A tyrosine on a β-strand, just past a short loop, marked the site on the target, coenzyme PQQ synthesis protein D (PqqD) from Spirochaetota. The binder was an antibody Fv, with heavy (HC) and light (LC) chains each numbered sequentially. Every structure and binding effect here was computed, not measured.

Target: MIKLHSGLGLSEIDGETVILDSRSGRYYALNGTGSRMLALVLEKGSVAAMLEAMSAEYDVPEDVLAKDWDTLRKELSSRNLLESGA

Starting Fv: VH: QVQLQQSGPELVKPGVSVKISCKASGYDFADYILYWVKQRPGQGLEWIGWILAAIDLIKYNEKFKGKATLTADTSSSTASMQLSSLTSEDSAVYFCARSQDLTFDYWGQGTSVTVSS VL: DIVLTQSPASLAVSLGQRATISCRASESLYFSGYNYLNWYQQKPGQPPKLLIYRASTLQSGIPARFSGSGSRTDFTLTINPVEADDVATYYCQQISYEEATFGSGTKLEIK

Structure prediction before any mutation:
Amino acid sequence: MIKLHSGLGLSEIDGETVILDSRSGRYYALNGTGSRMLALVLEKGSVAAMLEAMSAEYDVPEDVLAKDWDTLRKELSSRNLLESGA
Amino acid sequence: QVQLQQSGPELVKPGVSVKISCKASGYDFADYILYWVKQRPGQGLEWIGWILAAIDLIKYNEKFKGKATLTADTSSSTASMQLSSLTSEDSAVYFCARSQDLTFDYWGQGTSVTVSS
Amino acid sequence: DIVLTQSPASLAVSLGQRATISCRASESLYFSGYNYLNWYQQKPGQPPKLLIYRASTLQSGIPARFSGSGSRTDFTLTINPVEADDVATYYCQQISYEEATFGSGTKLEIK
């Protein structure tokens, strides 16, 4: 189960997601595709469900989206934006 | 040490454009929102817009749309603001400021723009 | 658009006395667990300097004689005791993810 750290603030600006990490005071941003992936995985509670929905929405194979998700997940993790065990 | 170094003063005629720069050092430039702020002589502070350089995300105060254009170059850690079609109303000191955790914790020294008529 | 109303516009205070500056917001500034109202000091020819953030948190390196209080729409900056170095203009600021606006400023002078 993917869960964001509770210390984050999120705002959507022009289809992008701006994340403030109150622990460090840094801002981080996701572009439209990354923003949509994050929103769907949080809403649906499963990476598989997110990939299926994204594949249908963007007409892109799930294996391509899975690689994009892995990149995004690693980036979020490297910035400590995910809850432990996520 | 976090530092924001702005370009020098500008004396210009009405109708031209000017570009003001703000060079950042001592922090990860792309990870912080950078604001631009106007201060006319004897008046208060007015936000112009901001940029988050990681993805060139820009938000303008509606009052300054069409007047100000914000850009950033992450390779040189430099933000710039162009002010177009200058009038005497644009004569002011212009600051860049780093936003950290919803504060302006570091400011540039200010750039004076004087529009002579 | 949020409007910040500062009062007074100017204030003269004797050395060693208390100065109190008020900032009222047209809307609540409370979100995400905090009141996002900041206070800045500006001396002539200098950029503003952050004093207080989140209504009441003292910025690192700022003397403890500065304090902030209030919530939602009504906020106060207190300087006690006032020293000669405190002659400046003081601004409140509201800030969100999308924008930041400032109060009109309060000029502090020594009587």
């Amino acid at each position: 189960m993917i869960k964001l750290h509770s210390g984050l603030g999120l705002s959507e600006i022009d289809g992008e997601t701006v994340i403030l990490d109150s622990r460090s005071g840094r801002y981080y941003a996701l572009n439209g595709t990354g923003s949509r992936m994050l929103a769907l995985v949080l809403e649906k509670g499963s990476v598989a469900a997110m990939l299926e929905a994204m594949s249908a929405e963007y007409d892109v194979p799930e294996d391509v989206l899975a690689k994009d998700w892995d990149t995004l997940r690693k980036e979020l993790s490297s910035r400590n934006l995910l809850e432990s065990g996520a | 040490q976090v530092q924001l170094q702005q370009s020098g003063p500008e004396l210009v005629k009405p109708g031209v454009s000017v570009k003001i720069s703000c060079k950042a050092s001592g922090y990860d430039f792309a990870d912080y929102i950078l604001y631009w702020v106007k201060q006319r002589p004897g008046q208060g502070l007015e936000w112009i817009g901001w940029i988050l350089a990681a993805i060139d995300l820009i938000k303008y105060n509606e009052k300054f749309k069409g007047k100000a254009t914000l850009t950033a170059d992450t390779s040189s850690s430099t933000a710039s603001m162009q002010l177009s079609s200058l009038t005497s109303e644009d004569s002011a000191v212009y600051f860049c400021a780093r936003s950290q955790d919803l504060t302006f914790d570091y400011w540039g020294q200010g750039t004076s723009v004087t529009v002579s008529s | 658009d949020i409007v910040l109303t500062q009062s007074p516009a100017s204030l003269a205070v004797s050395l060693g006395q208390r100065a109190t500056i008020s900032c009222r917001a047209s809307e609540s500034l409370y979100f995400s667990g905090y009141n996002y109202l900041n206070w800045y000091q500006q001396k002539p020819g200098q950029p503003p300097k952050l004093l207080i953030y989140r209504a009441s948190t003292l910025q690192s390196g700022i003397p403890a004689r500065f304090s902030g209080s209030g919530s939602r729409t009504d906020f106060t900056l207190t300087i006690n005791p006032v020293e000669a170095d405190d002659v400046a203009t003081y601004y409140c600021q509201q800030i969100s993810y999308e924008e930041a606006t400032f109060g009109s400023g309060t000029k502090l002078e020594i009587k």

That tyrosine, target Y27, met all three HC CDRs, while HC D28 and D31 formed salt bridges to its neighbour R26. Each mutant was built on the baseline, the best design up to that point, and compared with it.

## Mutant 1: HC 55 and LC 97

HC I55→F in CDR-H2 came with LC Y97→M in CDR-L3. The isoleucine had lain against target E16 and A29, the tyrosine against G9, S11 and L20. Predicted affinity was higher, and both entered the baseline. HC F55 covered target Y28 and A29, while LC M97 added L10, V18 and I19, perhaps because a flexible chain followed the strands better. HC D101 gained a hydrogen bond to target S22, though HC D31 lost its salt bridge to R79. Neither replacement could be credited alone.

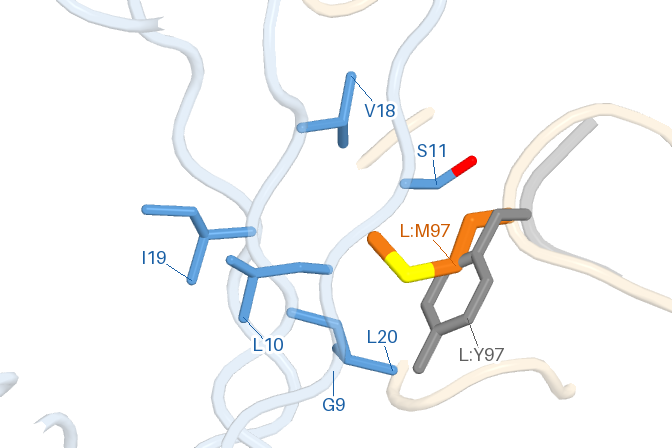
LC Y97→M beside target S11, V18 and L20, with the old side chain gray, the new orange and the target blue. The close-ups each come from a single predicted structure, whose polar contacts are dashed; the description keeps to bonds found in a majority of the models.

## Mutant 2: HC 99 and 102

HC S99→N and L102→G altered CDR-H3, where both residues hydrogen-bonded to target Y27, the leucine through backbone. HC L102 also rested on target L20. Computed binding went down sharply, leaving no reliable pose. Glycine probably gave up hydrophobic contact, though asparagine may also have crowded the tyrosine.

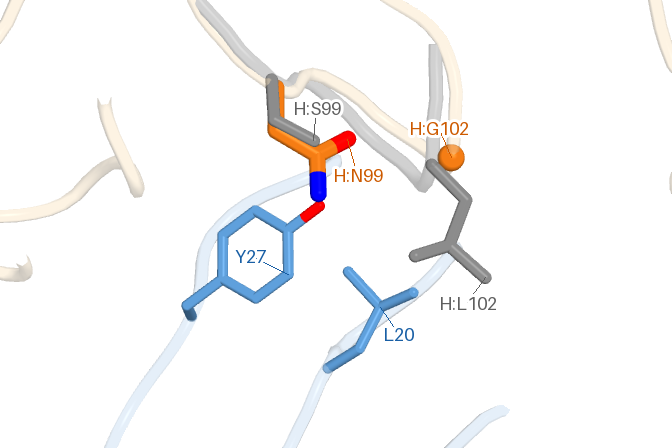
HC S99→N and L102→G on the baseline pose, with target L20 and Y27.

## Mutant 3: HC 102

HC L102→H replaced only the leucine against target L20. The mutant badly underperformed in silico and could not be placed with confidence. A polar ring was presumably a poor partner for that aliphatic surface.

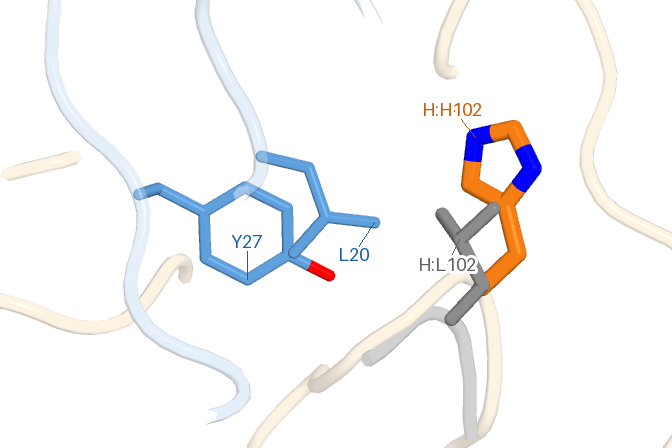
HC L102→H on the baseline pose, with target L20 and Y27.

## Mutant 4: HC 33 and LC 97

HC I33→W changed a CDR-H1 contact with target Y27, and LC M97→W changed the residue spanning G9–S11 and V18–L20. Predicted affinity was far lower. No dependable complex emerged, suggesting that at least one indole was too bulky.

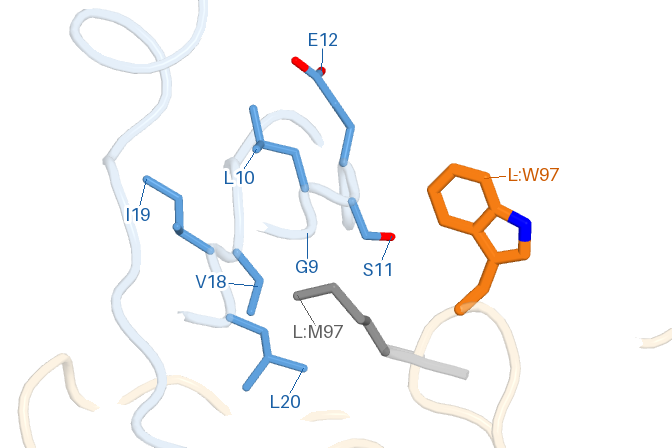
LC M97→W on the baseline pose, with target S11, V18 and L20.

## Mutant 5: HC 33

HC I33→L swapped isomers beside target Y27. Predicted affinity increased, and leucine joined the baseline. It still touched Y27, which LC M97 now reached at the expense of G9 and I19, while HC K59 met target I13. Moving the branch outward may have let the tyrosine seat better.

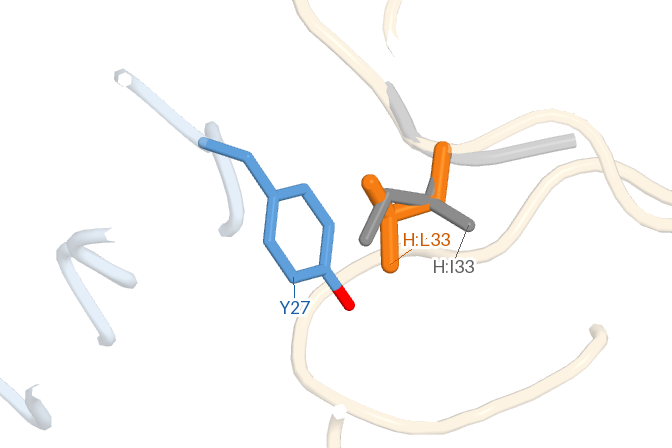
HC I33→L beside target Y27.

## Mutant 6: HC 33

HC L33→F put an aromatic ring where leucine met target Y27. This was predicted to diminish binding greatly, and the pose became uncertain. The space probably could not take a ring, consistent with the tryptophan mutant.

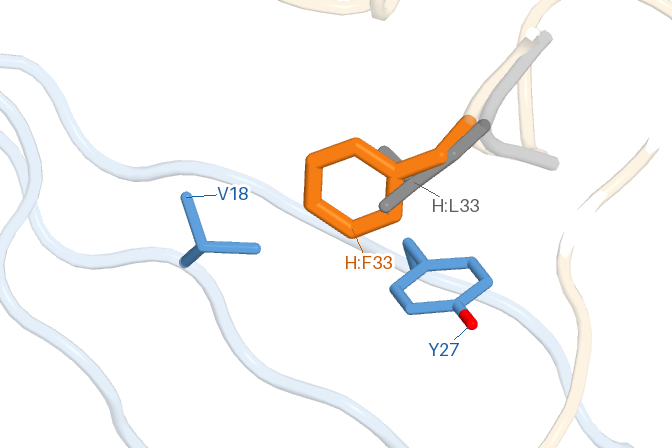
HC L33→F on the baseline pose, with target V18 and Y27.

## Mutant 7: HC 99

HC S99→P replaced a serine hydrogen-bonded to target Y27. Computed binding went down steeply, with no credible pose. Proline removed the hydroxyl and restricted the backbone, either of which could have unsettled CDR-H3.

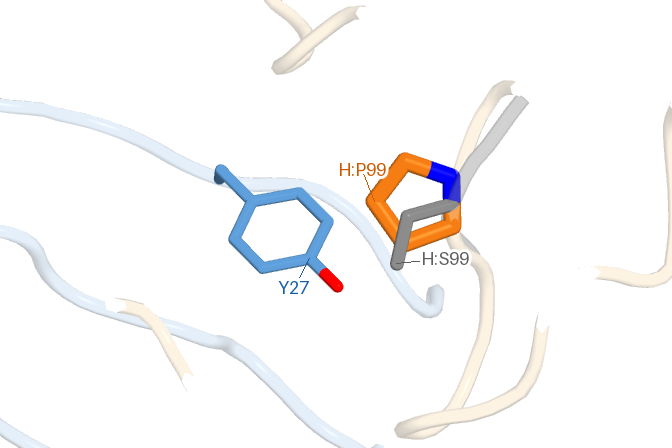
HC S99→P on the baseline pose, with target Y27.

## Mutant 8: HC 59 and LC 98

HC K59→A and LC E98→N shortened side chains that touched target I13, the glutamate also hydrogen-bonding to S11. Predicted affinity decreased greatly, and placement was unreliable. Lost reach toward that strand was a plausible cause, though the two effects were inseparable.

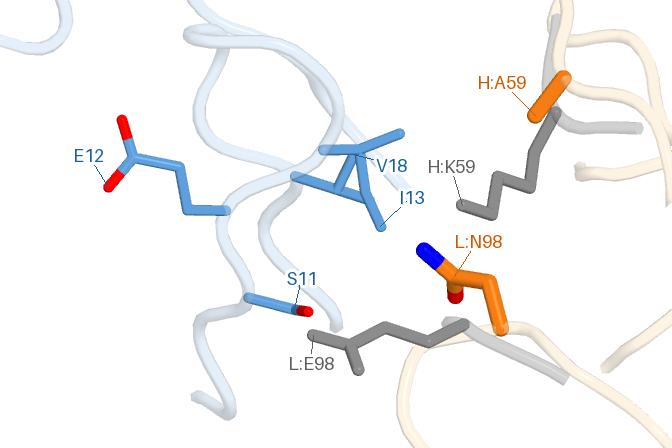
HC K59→A and LC E98→N on the baseline pose, with target S11 and I13.

## Mutant 9: HC 32 and 102

HC Y32→M, at a residue lying over target G25 and R26, accompanied HC L102→H at the L20 contact. The pair heavily underperformed in silico, without a trustworthy pose. Histidine alone had done the same, so little was learned about methionine.

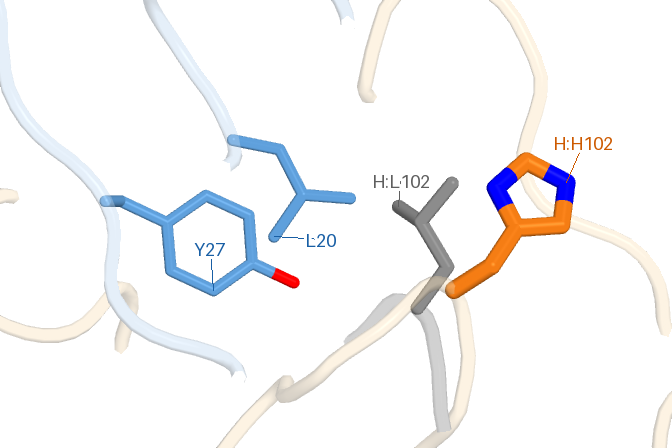
HC L102→H on the baseline pose, with target L20 and Y27.

## Mutant 10: HC 101

HC D101→S replaced an aspartate that hydrogen-bonded to target S22 and paired backbones with G25. Predicted affinity was much lower. Serine merely grazed target L20, S22, G25 and Y27, and neither bond survived. The carboxylate had apparently helped hold the loops together.

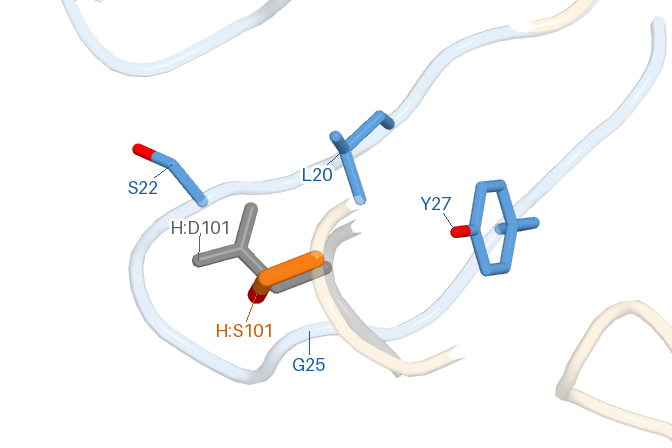
HC D101→S with target L20, S22, G25 and Y27.

## Mutant 11: HC 57 and 99

HC L57→R changed a residue that only brushed target E16, V18 and A29, while HC S99→F removed the hydroxyl bonded to Y27. Computed binding went far down, and no convincing pose remained. Phenylalanine in a serine's space seemed the likelier cause, but arginine was not tested separately.

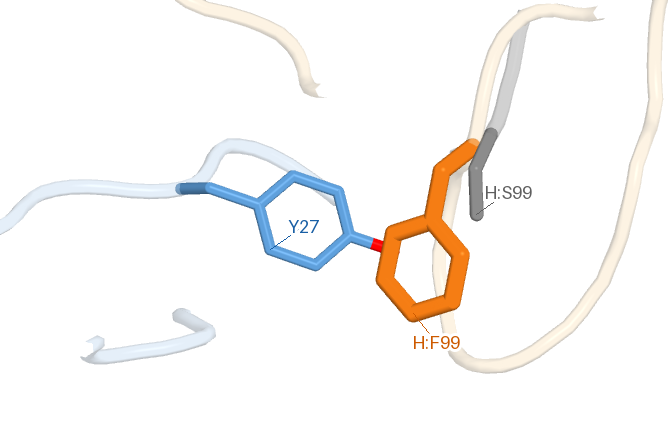
HC S99→F on the baseline pose, with target Y27.

## Mutant 12: HC 102

HC L102→P exchanged the leucine that touched target L20 and made a backbone hydrogen bond to Y27. It was predicted to diminish binding severely, leaving the pose in doubt. Proline lacks an amide hydrogen and, like glycine and histidine, probably could not reproduce leucine's packing.

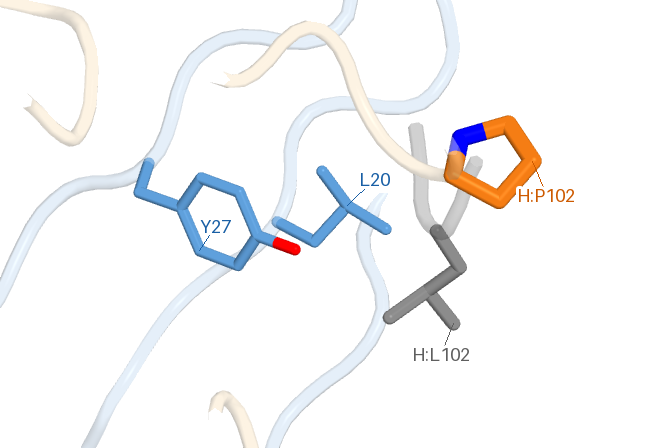
HC L102→P with target L20 and Y27.

## Mutant 13: HC 28 and 57

HC D28→Y removed a salt-bridge partner of target R26, and HC L57→A trimmed the marginal contact near E16. Predicted affinity decreased sharply, with no secure placement. The lost charge was the obvious suspect, although both mutants altering HC L57 had now fared poorly.

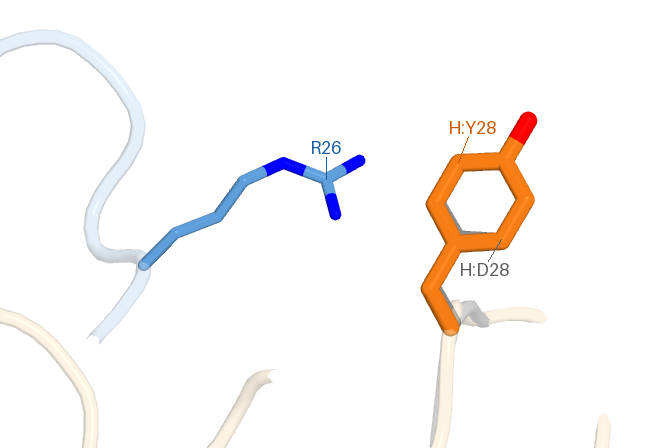
HC D28→Y on the baseline pose, with target R26.

## Mutant 14: HC 31 and 100

HC D31→E lengthened a residue salt-bridged to target R26 and backbone-paired with Y27, while HC Q100→Y enlarged one resting on G25. The mutant outperformed the baseline in silico and replaced it. HC E31 kept the aspartate's interactions. HC Y100 lay across target S24 and G25, and both it and HC Y32 now hydrogen-bonded to the S24 backbone. Better coverage of this loop may explain the gain, though the tyrosine was never tested alone.

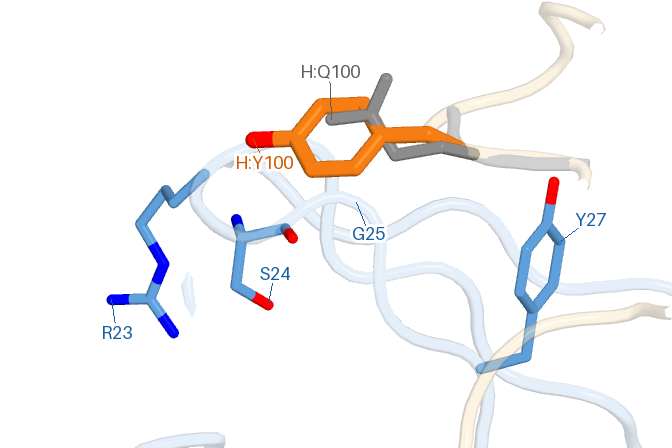
HC Q100→Y with target R23, S24, G25 and Y27.

## Mutant 15: HC 100 and 101

HC Y100→R and D101→L replaced residues hydrogen-bonded to target S24, S22 and G25. Predicted affinity was far lower. Arginine touched only G25 and leucine lay on S22 and G25, with those bonds gone and several distant contacts lost too. Packing alone seemed insufficient for this polar loop.

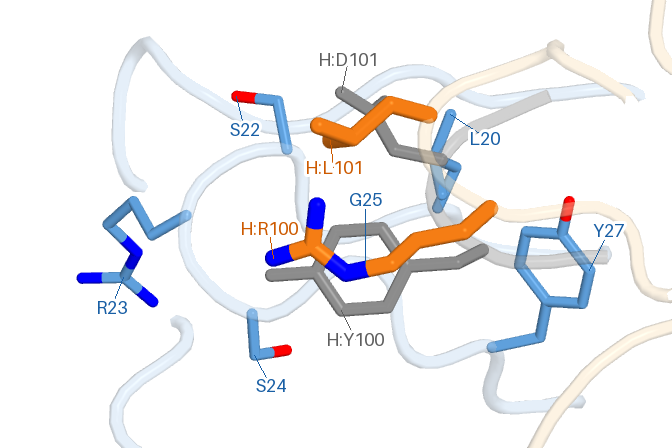
HC Y100→R and D101→L with target S22, S24 and G25.

## Mutant 16: HC 33 and 100

HC L33→A shrank a contact with target Y27, and HC Y100→K removed the ring over S24 and G25. Computed binding went down drastically, and the pose was unresolved. Alanine may have left a cavity, or lysine may have been unwelcome near target R23 and R26.

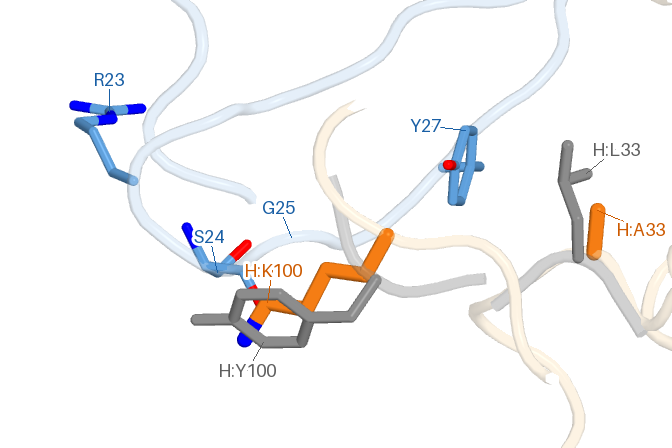
HC L33→A and Y100→K on the baseline pose, with target S24, G25 and Y27.

## Mutant 17: LC 32

LC S32→L changed a CDR-L1 residue with no consistent target contact. Predicted affinity decreased. Leucine made no lasting contact either, and LC E98 gained a hydrogen bond to target S11, so the contacts did not explain the loss.

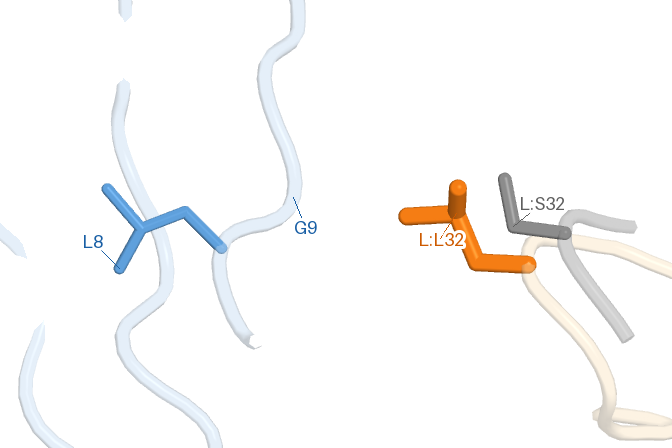
LC S32→L with target L8 and G9.

## Mutant 18: HC 101

HC D101→L by itself replaced the aspartate bonded to target S22 and G25. The mutant underperformed in silico by a wide margin. Leucine touched both residues without hydrogen-bonding, and HC Y32 lost its bond to target S24. As with serine, the missing carboxylate probably loosened the surrounding network.

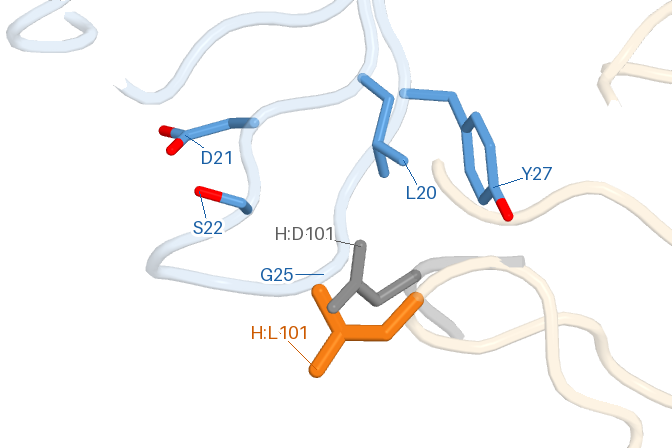
HC D101→L with target L20, S22, G25 and Y27.

## What the site asked for

Mutant 14 was the best design, carrying HC D31→E, I33→L, I55→F and Q100→Y with LC Y97→M. Its modelled interface was confident, and its predicted affinity was far higher than that of the starting Fv.

Final Fv: VH: QVQLQQSGPELVKPGVSVKISCKASGYDFAEYLLYWVKQRPGQGLEWIGWILAAFDLIKYNEKFKGKATLTADTSSSTASMQLSSLTSEDSAVYFCARSYDLTFDYWGQGTSVTVSS VL: DIVLTQSPASLAVSLGQRATISCRASESLYFSGYNYLNWYQQKPGQPPKLLIYRASTLQSGIPARFSGSGSRTDFTLTINPVEADDVATYYCQQISMEEATFGSGTKLEIK

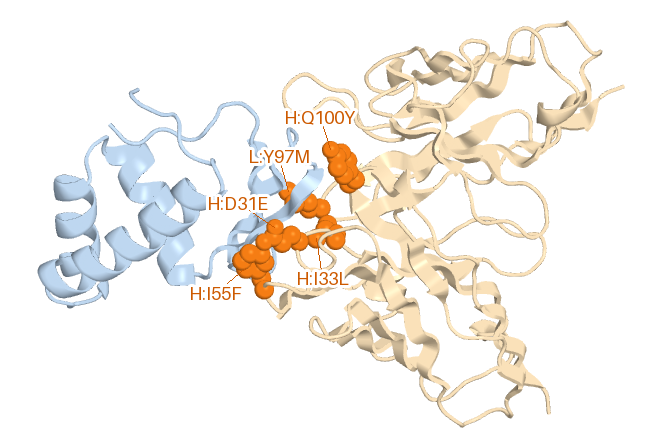
The final complex, with the target pale blue, the binder pale orange and the replaced side chains as orange spheres.

The predictions favored a close fit around target Y27: leucine at HC 33, a small hydroxyl at HC 99, and leucine at HC 102, which also covered target L20. On the target's S22–G25 loop they favored hydrogen-bonding partners, above all aspartate at HC 101, with tyrosines at HC 32 and 100.

Less direct evidence, from paired replacements, supported acids at HC 28 and 31 facing target R26, phenylalanine at HC 55 over Y28 and A29, methionine at LC 97 along the strands, and long side chains at HC 59 and LC 98 against I13. The predictions argued against aromatic bulk at HC 33, proline at HC 99 or 102, histidine at HC 102 and loss of the HC 101 carboxylate. More tentatively, they disfavored a positive charge at HC 100.